Fitting a nanobody to a flavodoxin-like protein from Leifsonia

A surface that mixes charged and hydrophobic groups poses a chemical problem: a binder must cover the hydrophobic parts without stripping water from charges that it cannot pair. The site on this target, a flavodoxin-like domain-containing protein from Leifsonia, was such a surface, with carboxylates lying among aromatic rings and leucines on both strands and helices. All structures and binding outcomes described here were predicted by computation, and none was measured in an experiment.

The target sequence was: MRKVIYAGTAFYTGDRISAAILEYASALARQGMSETAFVPARTVTGEFGDVEVLLGPASQLVSEPSDKDWDDIVDDEFAQHLEQSSAKLAPMRPGFLPENQATSQWDDF

The binder, a nanobody of 114 residues, began as: QVQLVESGGGLVQVGGSLRLSCVVSGSTFGGRRIGWYRQAPGKRREMVADIWGFLFDKYAGSVKGRFTISRDNAKKTSYLQMNNVKPEDTGVYYCRLAGAESYWGQGTQVTVSS

This is the structural model for those sequences.
């Protein structure tokens, strides 16, 4: 269970889910893209549901250990989809990559 | 109260086209995961097409290039455009609003006749 802080608001989600969200937000930001995600989560009062989160360059997400004694939230279908989507946005270099400008970290997203 | 209502099913000839609709009420819609599933008699329910709102759609291999999933956020409606239908496309088609909890429609029958 992780506590995720966004824009001064906290929600609680699973270990794998939180990792997948941060990875996807990073992948979107590097491409200059944004997307809304509905994240399986608990509010600070423990209510389970979807939290709508904007992911992308403006996302300032912090994931920290939960301060709640709650069971982990598991949604492998959601986490796997985000993990796969992050991989599709990341440049996958073949064995030859020197020609592309993928190593330039100052390219706009 | 989240409700999903499918419509547009019916009889269609092989090679023909049909458009299914799923109207969602009682929930936010834009950016949510919505998908279409089907179940033929004696078979398991299978994914047909899925929109995640994460820039990527998924299709079952058997329908790729023939079916198109879309949505109209203003109408809270998902569409499944079925083109070049085959006999194996016969079944009950369900829409699903997925998330922390999944919600299903009642299904609409599609029958492909030769």
């Amino acid at each position: 269970m992780r506590k995720v802080i966004y824009a001064g608001t906290a929600f609680y989600t699973g270990d794998r889910i939180s990792a997948a969200i941060l990875e996807y937000a990073s992948a979107l930001a590097r491409q200059g893209m944004s997307e809304t995600a509905f994240v399986p989560a608990r509010t600070v009062t423990g209510e389970f549901g979807d939290v709508e989160v904007l992911l992308g360059p403006a996302s300032q997400l912090v994931s920290e250990p939960s301060d709640k004694d709650w069971d982990d939230i598991v949604d492998d279908e959601f986490a796997q989809h985000l993990e796969q989507s992050s991989a599709k946005l990341a440049p996958m270099r073949p064995g030859f990559l020197p020609e592309n400008q993928a190593t330039s970290q100052w390219d706009d997203f | 109260q989240v409700q999903l209502v499918e419509s547009g099913g019916g009889l269609v000839q092989v090679g023909g086209s049909l458009r299914l609709s799923c109207v969602v009420s009682g929930s936010t819609f834009g950016g949510r995961r919505i998908g279409w599933y089907r179940q033929a008699p004696g078979k398991r329910r299978e994914m047909v097409a899925d929109i995640w709102g994460f820039l990527f759609d998924k299709y079952a291999g058997s329908v790729k290039g023939r079916f198109t999933i879309s949505r109209d956020n203003a109408k809270k409606t998902s569409y499944l455009q079925m083109n070049n239908v085959k006999p194996e496309d016969t079944g009950v088609y369900y829409c699903r609003l997925a998330g922390a909890e999944s919600y299903w429609g009642q299904g609409t029958q599609v029958t492909v006749s030769s």

Residues are numbered sequentially along each chain, without an antibody numbering scheme. In the starting model, Arg32 and Arg33 of the binder's first binding loop, CDR1, formed salt bridges with target Asp50 and Glu77, respectively. In CDR2, Trp52, Phe54 and Phe56 lay along the target helix spanning Glu77 to Leu89. In CDR3, Arg96 also paired with target Glu77, while Ala100 rested on target Phe48 and Gly49.

The first design combined Arg32Tyr in CDR1 with Leu55Phe and Lys58Arg in CDR2, which made predicted binding weaker. Arg32 had lain against target Phe38 while pairing with target Asp50, Leu55 had touched target Met33, and Lys58 had only grazed the helix. The variant could not be placed reliably, so the lost charge at position 32 was only one possible cause. The starting binder remained the parent sequence.

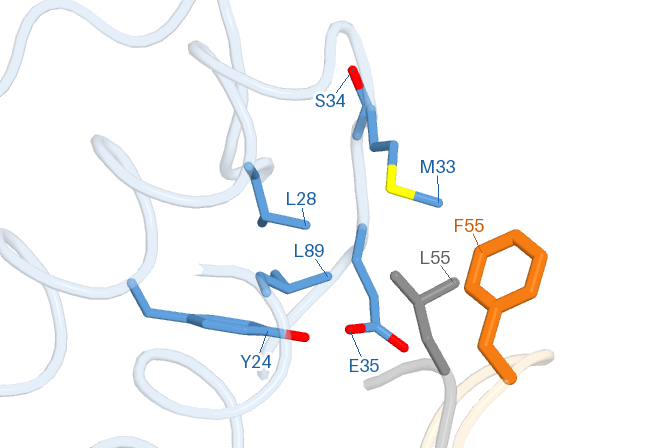
Leu55Phe is overlaid on the parent pose near target Met33 and Glu35, with the old side chain gray, the new one orange and target residues blue. Dashes in these pictures mark polar contacts in a single prediction; some don't hold up in repeat predictions, and the text doesn't count them.

Phe54Trp, Leu55Arg and Phe56Ile, all in CDR2, gave a binder predicted to be inferior to the parent sequence. Phe54 had sat among target Tyr24, Ala37, His81 and Leu82, and Phe56 against target Ser85, Lys88 and Leu89. No dependable pose emerged to show whether the larger ring, the new charge or the branched side chain was at fault.

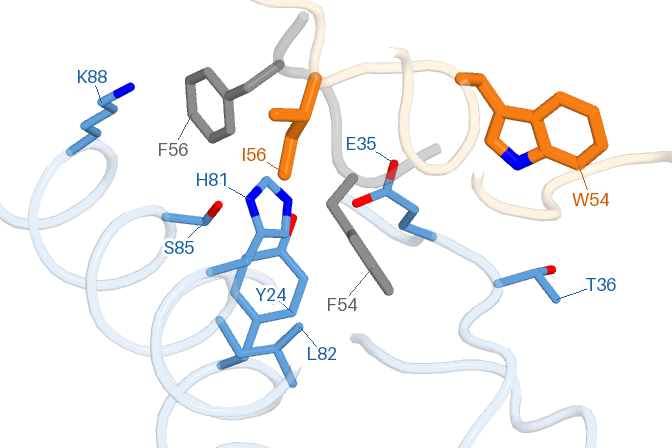
Phe54Trp and Phe56Ile are overlaid on the parent pose near target Tyr24, His81, Leu82 and Lys88.

There was reason to expect that Arg33Ile, Phe54Ser and Ala98Lys, one in each loop, made binding much stronger. Ile33 gave up the salt bridge to target Glu77 but packed against that residue and His81. Lys98 reached target Asp75 and Glu77, pairing with the former, where alanine had made no lasting contact. Ser54 surrendered the ring's packing, and the binder shifted so that Trp52 took over the contacts with target Tyr24, Ala37 and Leu82. Binder Gly31 gained a backbone hydrogen bond to target Phe38, and binder Asp50 bonded to target His81, although Leu55 left its old partners. A better overall seating may have outweighed the losses. All three replacements entered the parent sequence.

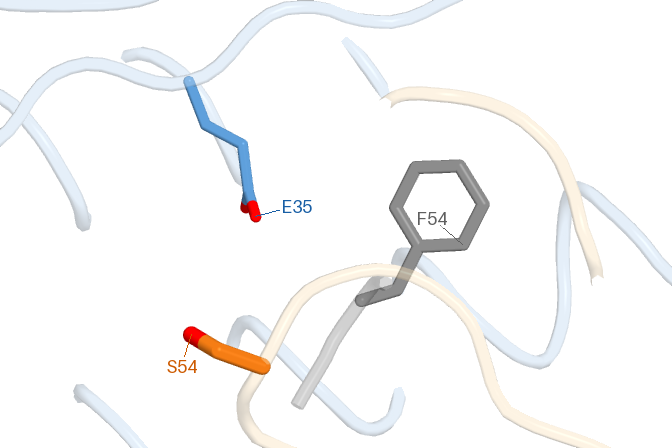
Phe54Ser is shown beside target Glu35, with the old binder laid onto the new pose.

Arg32Lys in CDR1, with Trp52Phe and Phe56Ser in CDR2, made modelled binding stronger. Lys32 preserved the contacts with target Phe38 and Asp50, and the smaller Phe52 still met target Ala37, Phe78, His81 and Leu82. Ser56 stayed against target His81 and Gln84 and added hydrogen bonds to the histidine's side chain and backbone, which a phenyl ring cannot supply. Nearby, the backbone of binder Leu55 and the carboxylate of binder Asp57 engaged target Lys88. These polar contacts plausibly helped, and the three replacements were carried forward.

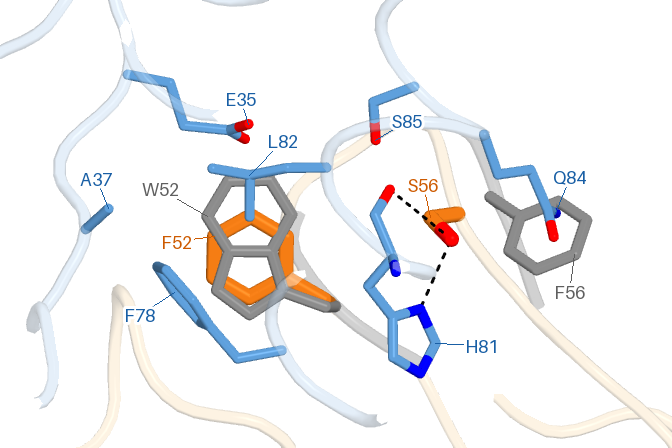
Trp52Phe and Phe56Ser are shown with target Ala37, Phe78, His81, Leu82 and Gln84.

Gly31Lys in CDR1 and Gly99Arg in CDR3 were predicted to make the binder far inferior to the parent sequence. Gly31 had bonded to the backbone of target Phe38, and Gly99 had brushed target Asp50 and Asp75. Long side chains may have prevented so close an approach, but the variant had no trustworthy pose in which to check this.

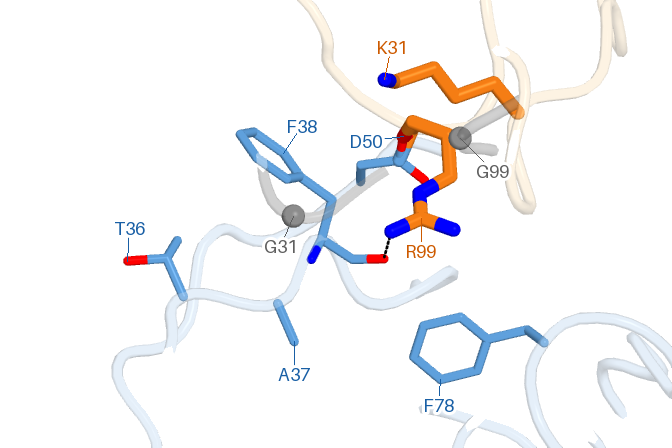
Gly99Arg and Gly31Lys are shown with target Thr36, Phe38 and Asp50.

There was reason to expect much weaker binding from Asp57Glu in CDR2 with Arg96Tyr in CDR3. Glu57 kept its charge but lost the salt bridge to target Lys88, while Tyr96 offered target Glu77 only a neutral hydrogen bond in place of an ion pair. Losing a charge pair at each end of the helix was a likely explanation.

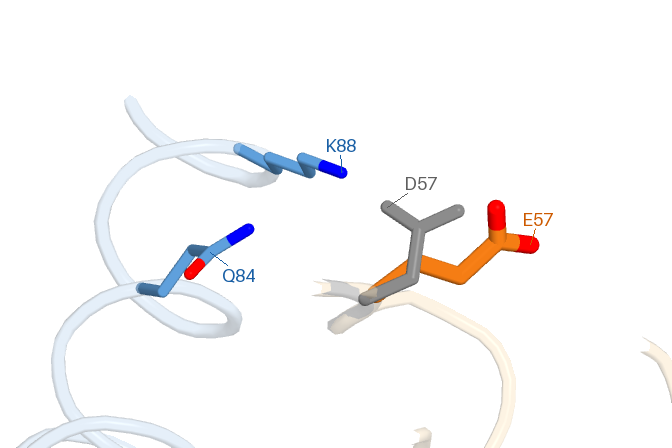
Asp57Glu is shown with target Gln84 and Lys88.

Lys32Phe and Ile33Leu, neighbors in CDR1, made computed binding much weaker. Leu33 met target Glu77 and His81 as isoleucine had, and Phe32 still lay on target Phe38, but the salt bridge to target Asp50 was gone. This suggested that packing alone was insufficient at position 32, although the altered branching at position 33 could also have mattered.

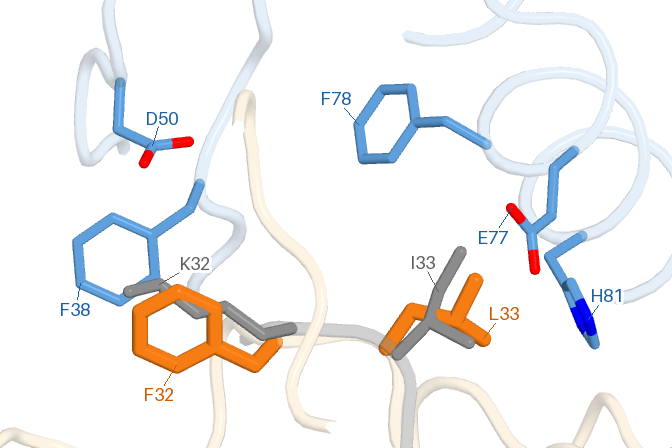
Ile33Leu and Lys32Phe are shown with target Phe38, Asp50, Glu77 and His81.

With Asp50Gly and Leu55Arg in CDR2 and Arg96Ser in CDR3, the binder was predicted to be greatly inferior to the parent sequence. Binder Asp50 had hydrogen bonded to target His81, Leu55 had covered target Ser85 and Leu89, and Arg96 had paired with target Glu77. Removing the aspartate might have eased its repulsion of that glutamate, but any benefit was apparently outweighed. The new contacts could not be established.

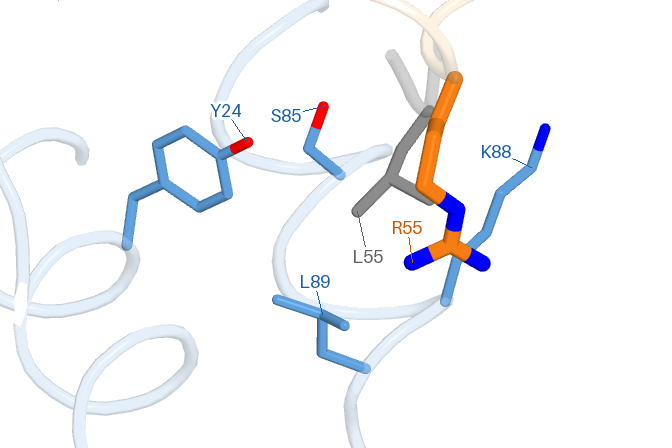
Leu55Arg is overlaid on the parent pose near target Ser85, Lys88 and Leu89.

Gly31Leu, Asp50Glu and Ala100Ile, spread over the three loops, were expected to weaken binding greatly. Each enlarged a residue already in contact: Gly31 with target Phe38, binder Asp50 with target His81, and Ala100 with target Pro40, Phe48, Gly49 and Asp50. Crowding was a reasonable inference, though the variant's placement remained uncertain.

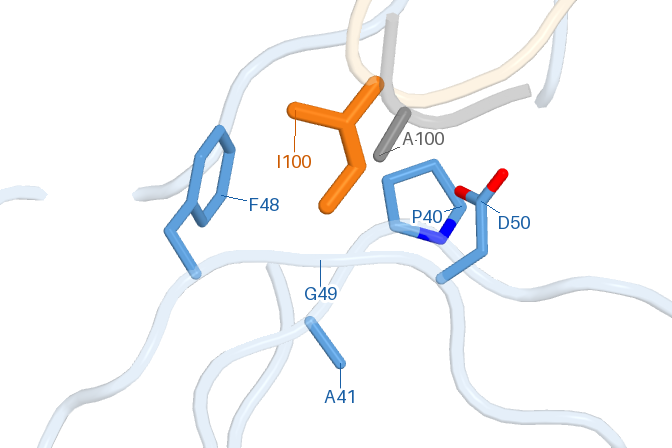
Ala100Ile is shown with target Pro40, Phe48, Gly49 and Asp50.

Leu55Asn and Ser56Asp in CDR2, with Ala100Asn in CDR3, made predicted binding much weaker. Both asparagines kept their backbone hydrogen bonds, but Asn55 lost the packing on target Ser85 and Leu89, and Asn100 packed only against target Phe48. Asp56 gained a salt bridge to target Lys88 while losing the bond to the backbone of target His81, and binder Lys58 released target Gln80. The new ion pair seemingly could not repay these losses.

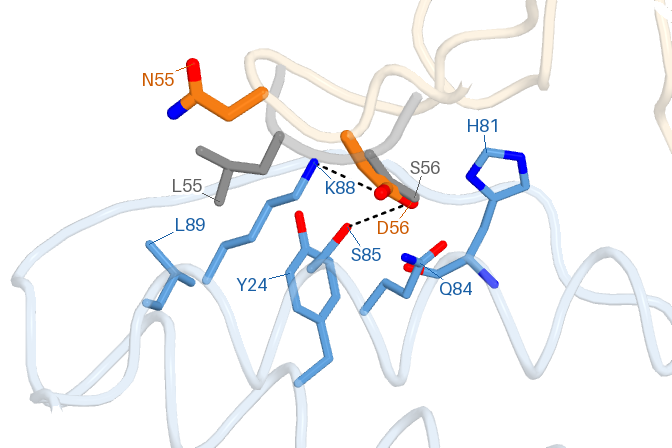
Ser56Asp and Leu55Asn are shown with target His81, Ser85, Lys88 and Leu89.

Gly31Thr in CDR1, with Leu55Tyr and Ser56Gly in CDR2, left the binder far inferior to the parent sequence in modelled binding. The replacements added bulk beside target Phe38, put a large ring where leucine had met target Leu89, and removed the hydroxyl next to target His81. Any of these could have done harm, and no reliable pose was available to distinguish them.

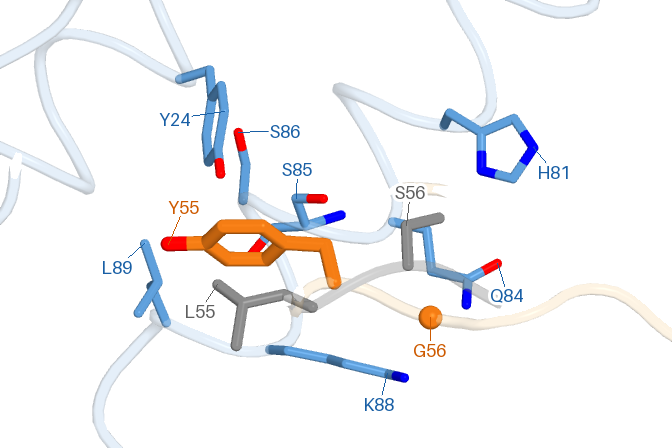
Leu55Tyr and Ser56Gly are overlaid on the parent pose near target His81, Gln84, Ser85 and Leu89.

There was reason to expect that Thr28Pro and Gly30Ser, both in CDR1, made binding stronger. Pro28 rested on target Phe38 as threonine had. Ser30 only skimmed target Thr36 and Phe38, little more than glycine had done, and binder Lys58 lost its packing on target Gln80. The contacts therefore did not explain the gain. Both replacements restrict backbone freedom, so they may have steadied the loop in its bound shape. This design became the parent sequence.

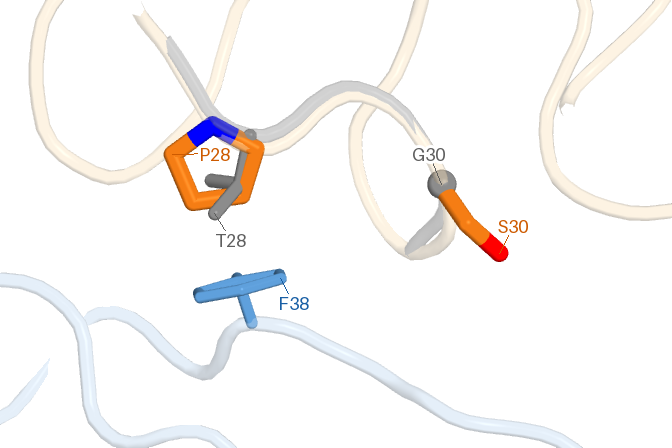
Thr28Pro and Gly30Ser are shown with target Phe38.

Gly31Asn and Lys32Phe in CDR1, with Ser54Asn in CDR2, made computed binding much weaker. In the parent sequence these positions had held the target's strands, through backbone hydrogen bonds to its Phe38 and Glu35 and a salt bridge to its Asp50. Phenylalanine could not supply that charge, but the model was too uncertain to reveal what else had changed.

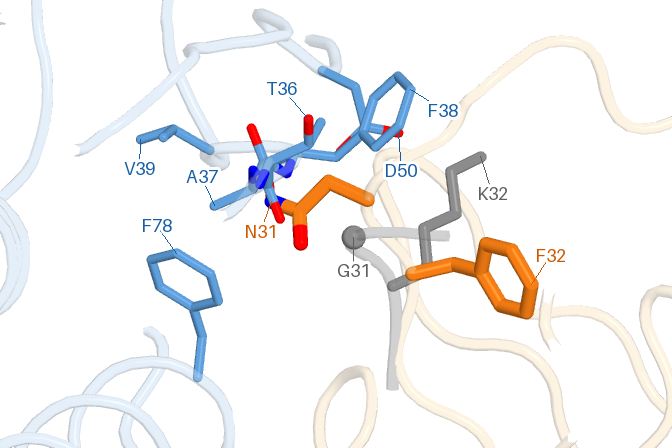
Gly31Asn and Lys32Phe are overlaid on the parent pose near target Thr36, Phe38 and Asp50.

Lys32Tyr in CDR1, with Ile51Thr and Ser56Leu in CDR2, was predicted to yield a binder far inferior to the parent sequence. Tyr32 stayed on target Phe38 but exchanged the salt bridge with target Asp50 for a hydrogen bond. Leu56 lost all of serine's bonds to target His81, and binder Asp57 parted from target Lys88. Position 51 lost only a glancing contact with that histidine, so the polar losses elsewhere seemed the likelier cause.

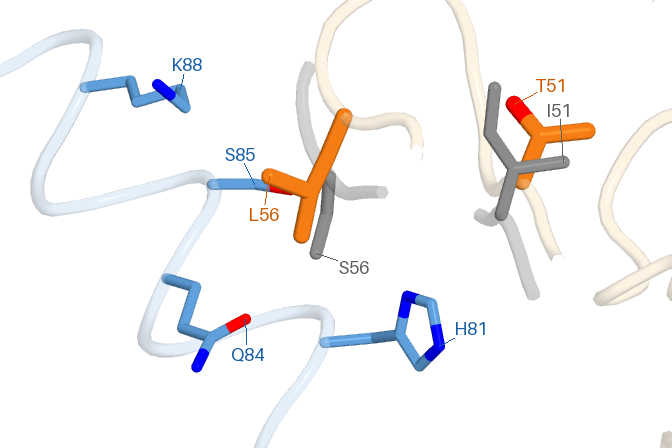
Ser56Leu and Ile51Thr are shown with target His81, Gln84 and Lys88.

Gly31Ser in CDR1, with Arg96Leu and Lys98Arg in CDR3, gave reason to expect much weaker binding. Ser31 bonded to the backbone of target Thr36 instead of that of Phe38. Arg98 preserved lysine's contacts with target Asp75 and Glu77, but Leu96 abandoned the salt bridge to that glutamate and found no steady partner. The altered strand contact and the missing charge may both have contributed.

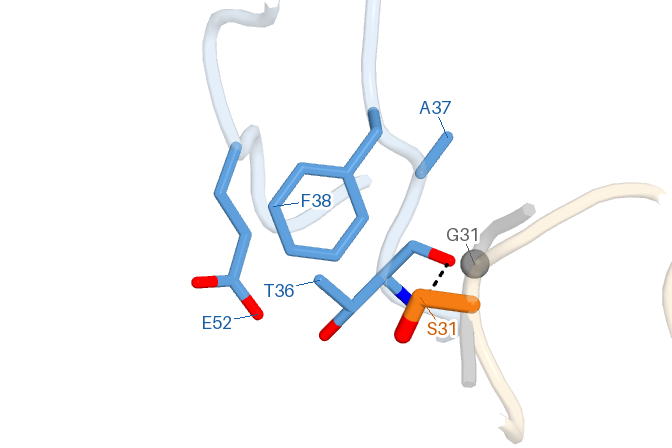
Gly31Ser is shown with target Thr36, Ala37 and Phe38.

Ile33Trp in CDR1, with Asp50Asn and Ser54Asn in CDR2, made predicted binding much weaker. Ile33 had fitted against target Glu77, Phe78 and His81, whereas Trp33 lay on target His81 and Leu82, and binder Phe52 lost contact with the histidine. Asn50 and Asn54 failed to keep the hydrogen bonds to target His81 and Glu35, respectively. The bulky indole may have disturbed the fit of CDR2.

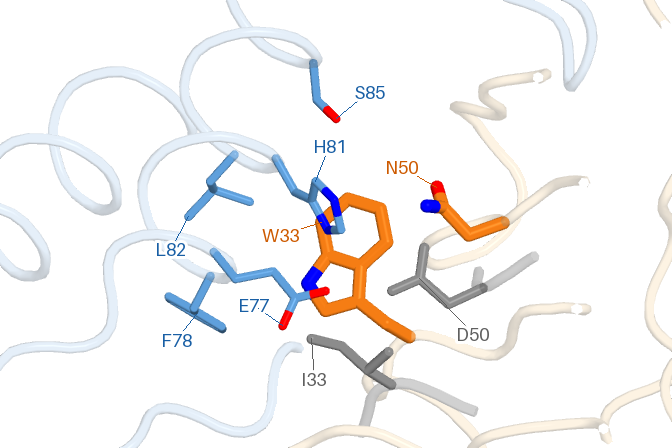
Ile33Trp and Asp50Asn are shown with target Glu77, Phe78, His81 and Leu82.

Gly31Pro in CDR1 and Gly99Ala in CDR3 made the binder far inferior to the parent sequence in computed binding. Pro31 kept a backbone hydrogen bond with target Phe38 and added packing along that strand, while Ala99, like glycine, scarcely reached the target. However, binder Lys32 lost its salt bridge to target Asp50, and the backbone of binder Ser56 lost its bond to target His81. Extra local contact apparently came at the expense of alignment elsewhere.

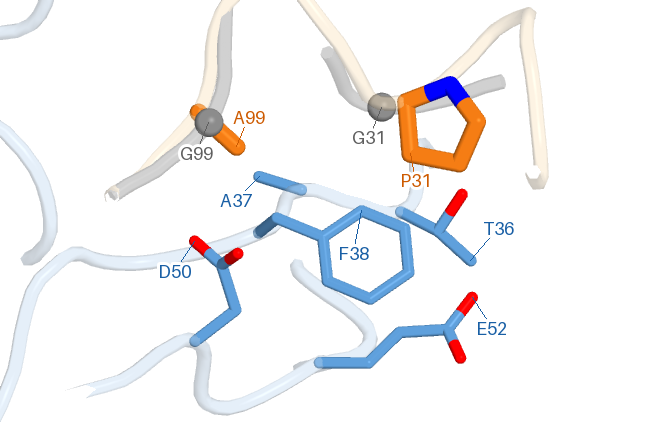
Gly31Pro and Gly99Ala are shown with target Thr36, Ala37, Phe38 and Asp50.

The best design thus carried Thr28Pro, Gly30Ser, Arg32Lys, Arg33Ile, Trp52Phe, Phe54Ser, Phe56Ser and Ala98Lys. Its interface was modelled with confidence, and its predicted binding was far stronger than that of the starting nanobody.

Its sequence was: QVQLVESGGGLVQVGGSLRLSCVVSGSPFSGKIIGWYRQAPGKRREMVADIFGSLSDKYAGSVKGRFTISRDNAKKTSYLQMNNVKPEDTGVYYCRLKGAESYWGQGTQVTVSS

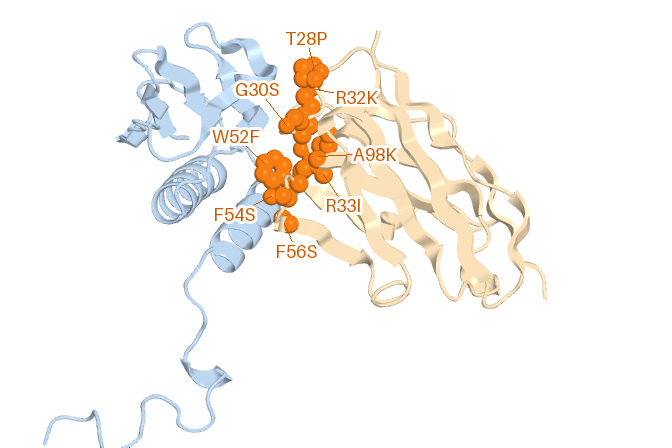
The final complex is shown with the target pale blue, the binder pale orange and the side chains that differ from the start as orange spheres.

Along the target's strands, the predictions favored glycine at binder position 31 against the backbone of target Phe38, a positive residue at 32 for target Asp50, and small residues at 54 and 100, with Pro28 and Ser30 as a helpful pair. Along the helix, they favored moderately sized hydrophobic side chains at 33 and 52 around target Phe78 and His81, binder Asp50 and Ser56 as hydrogen bond partners for that histidine, and leucine at 55 against target Leu89. Complementary charges flanked this patch, with binder Arg96 and Lys98 facing target Glu77 and Asp75, and binder Asp57 facing target Lys88. The predictions disfavored designs that added a side chain at 31, removed the charge at 32 or 96, replaced Leu55, or enlarged the small residues at 54, 56, 99 or 100. Because every design changed several residues together, each preference remained an inference from combinations.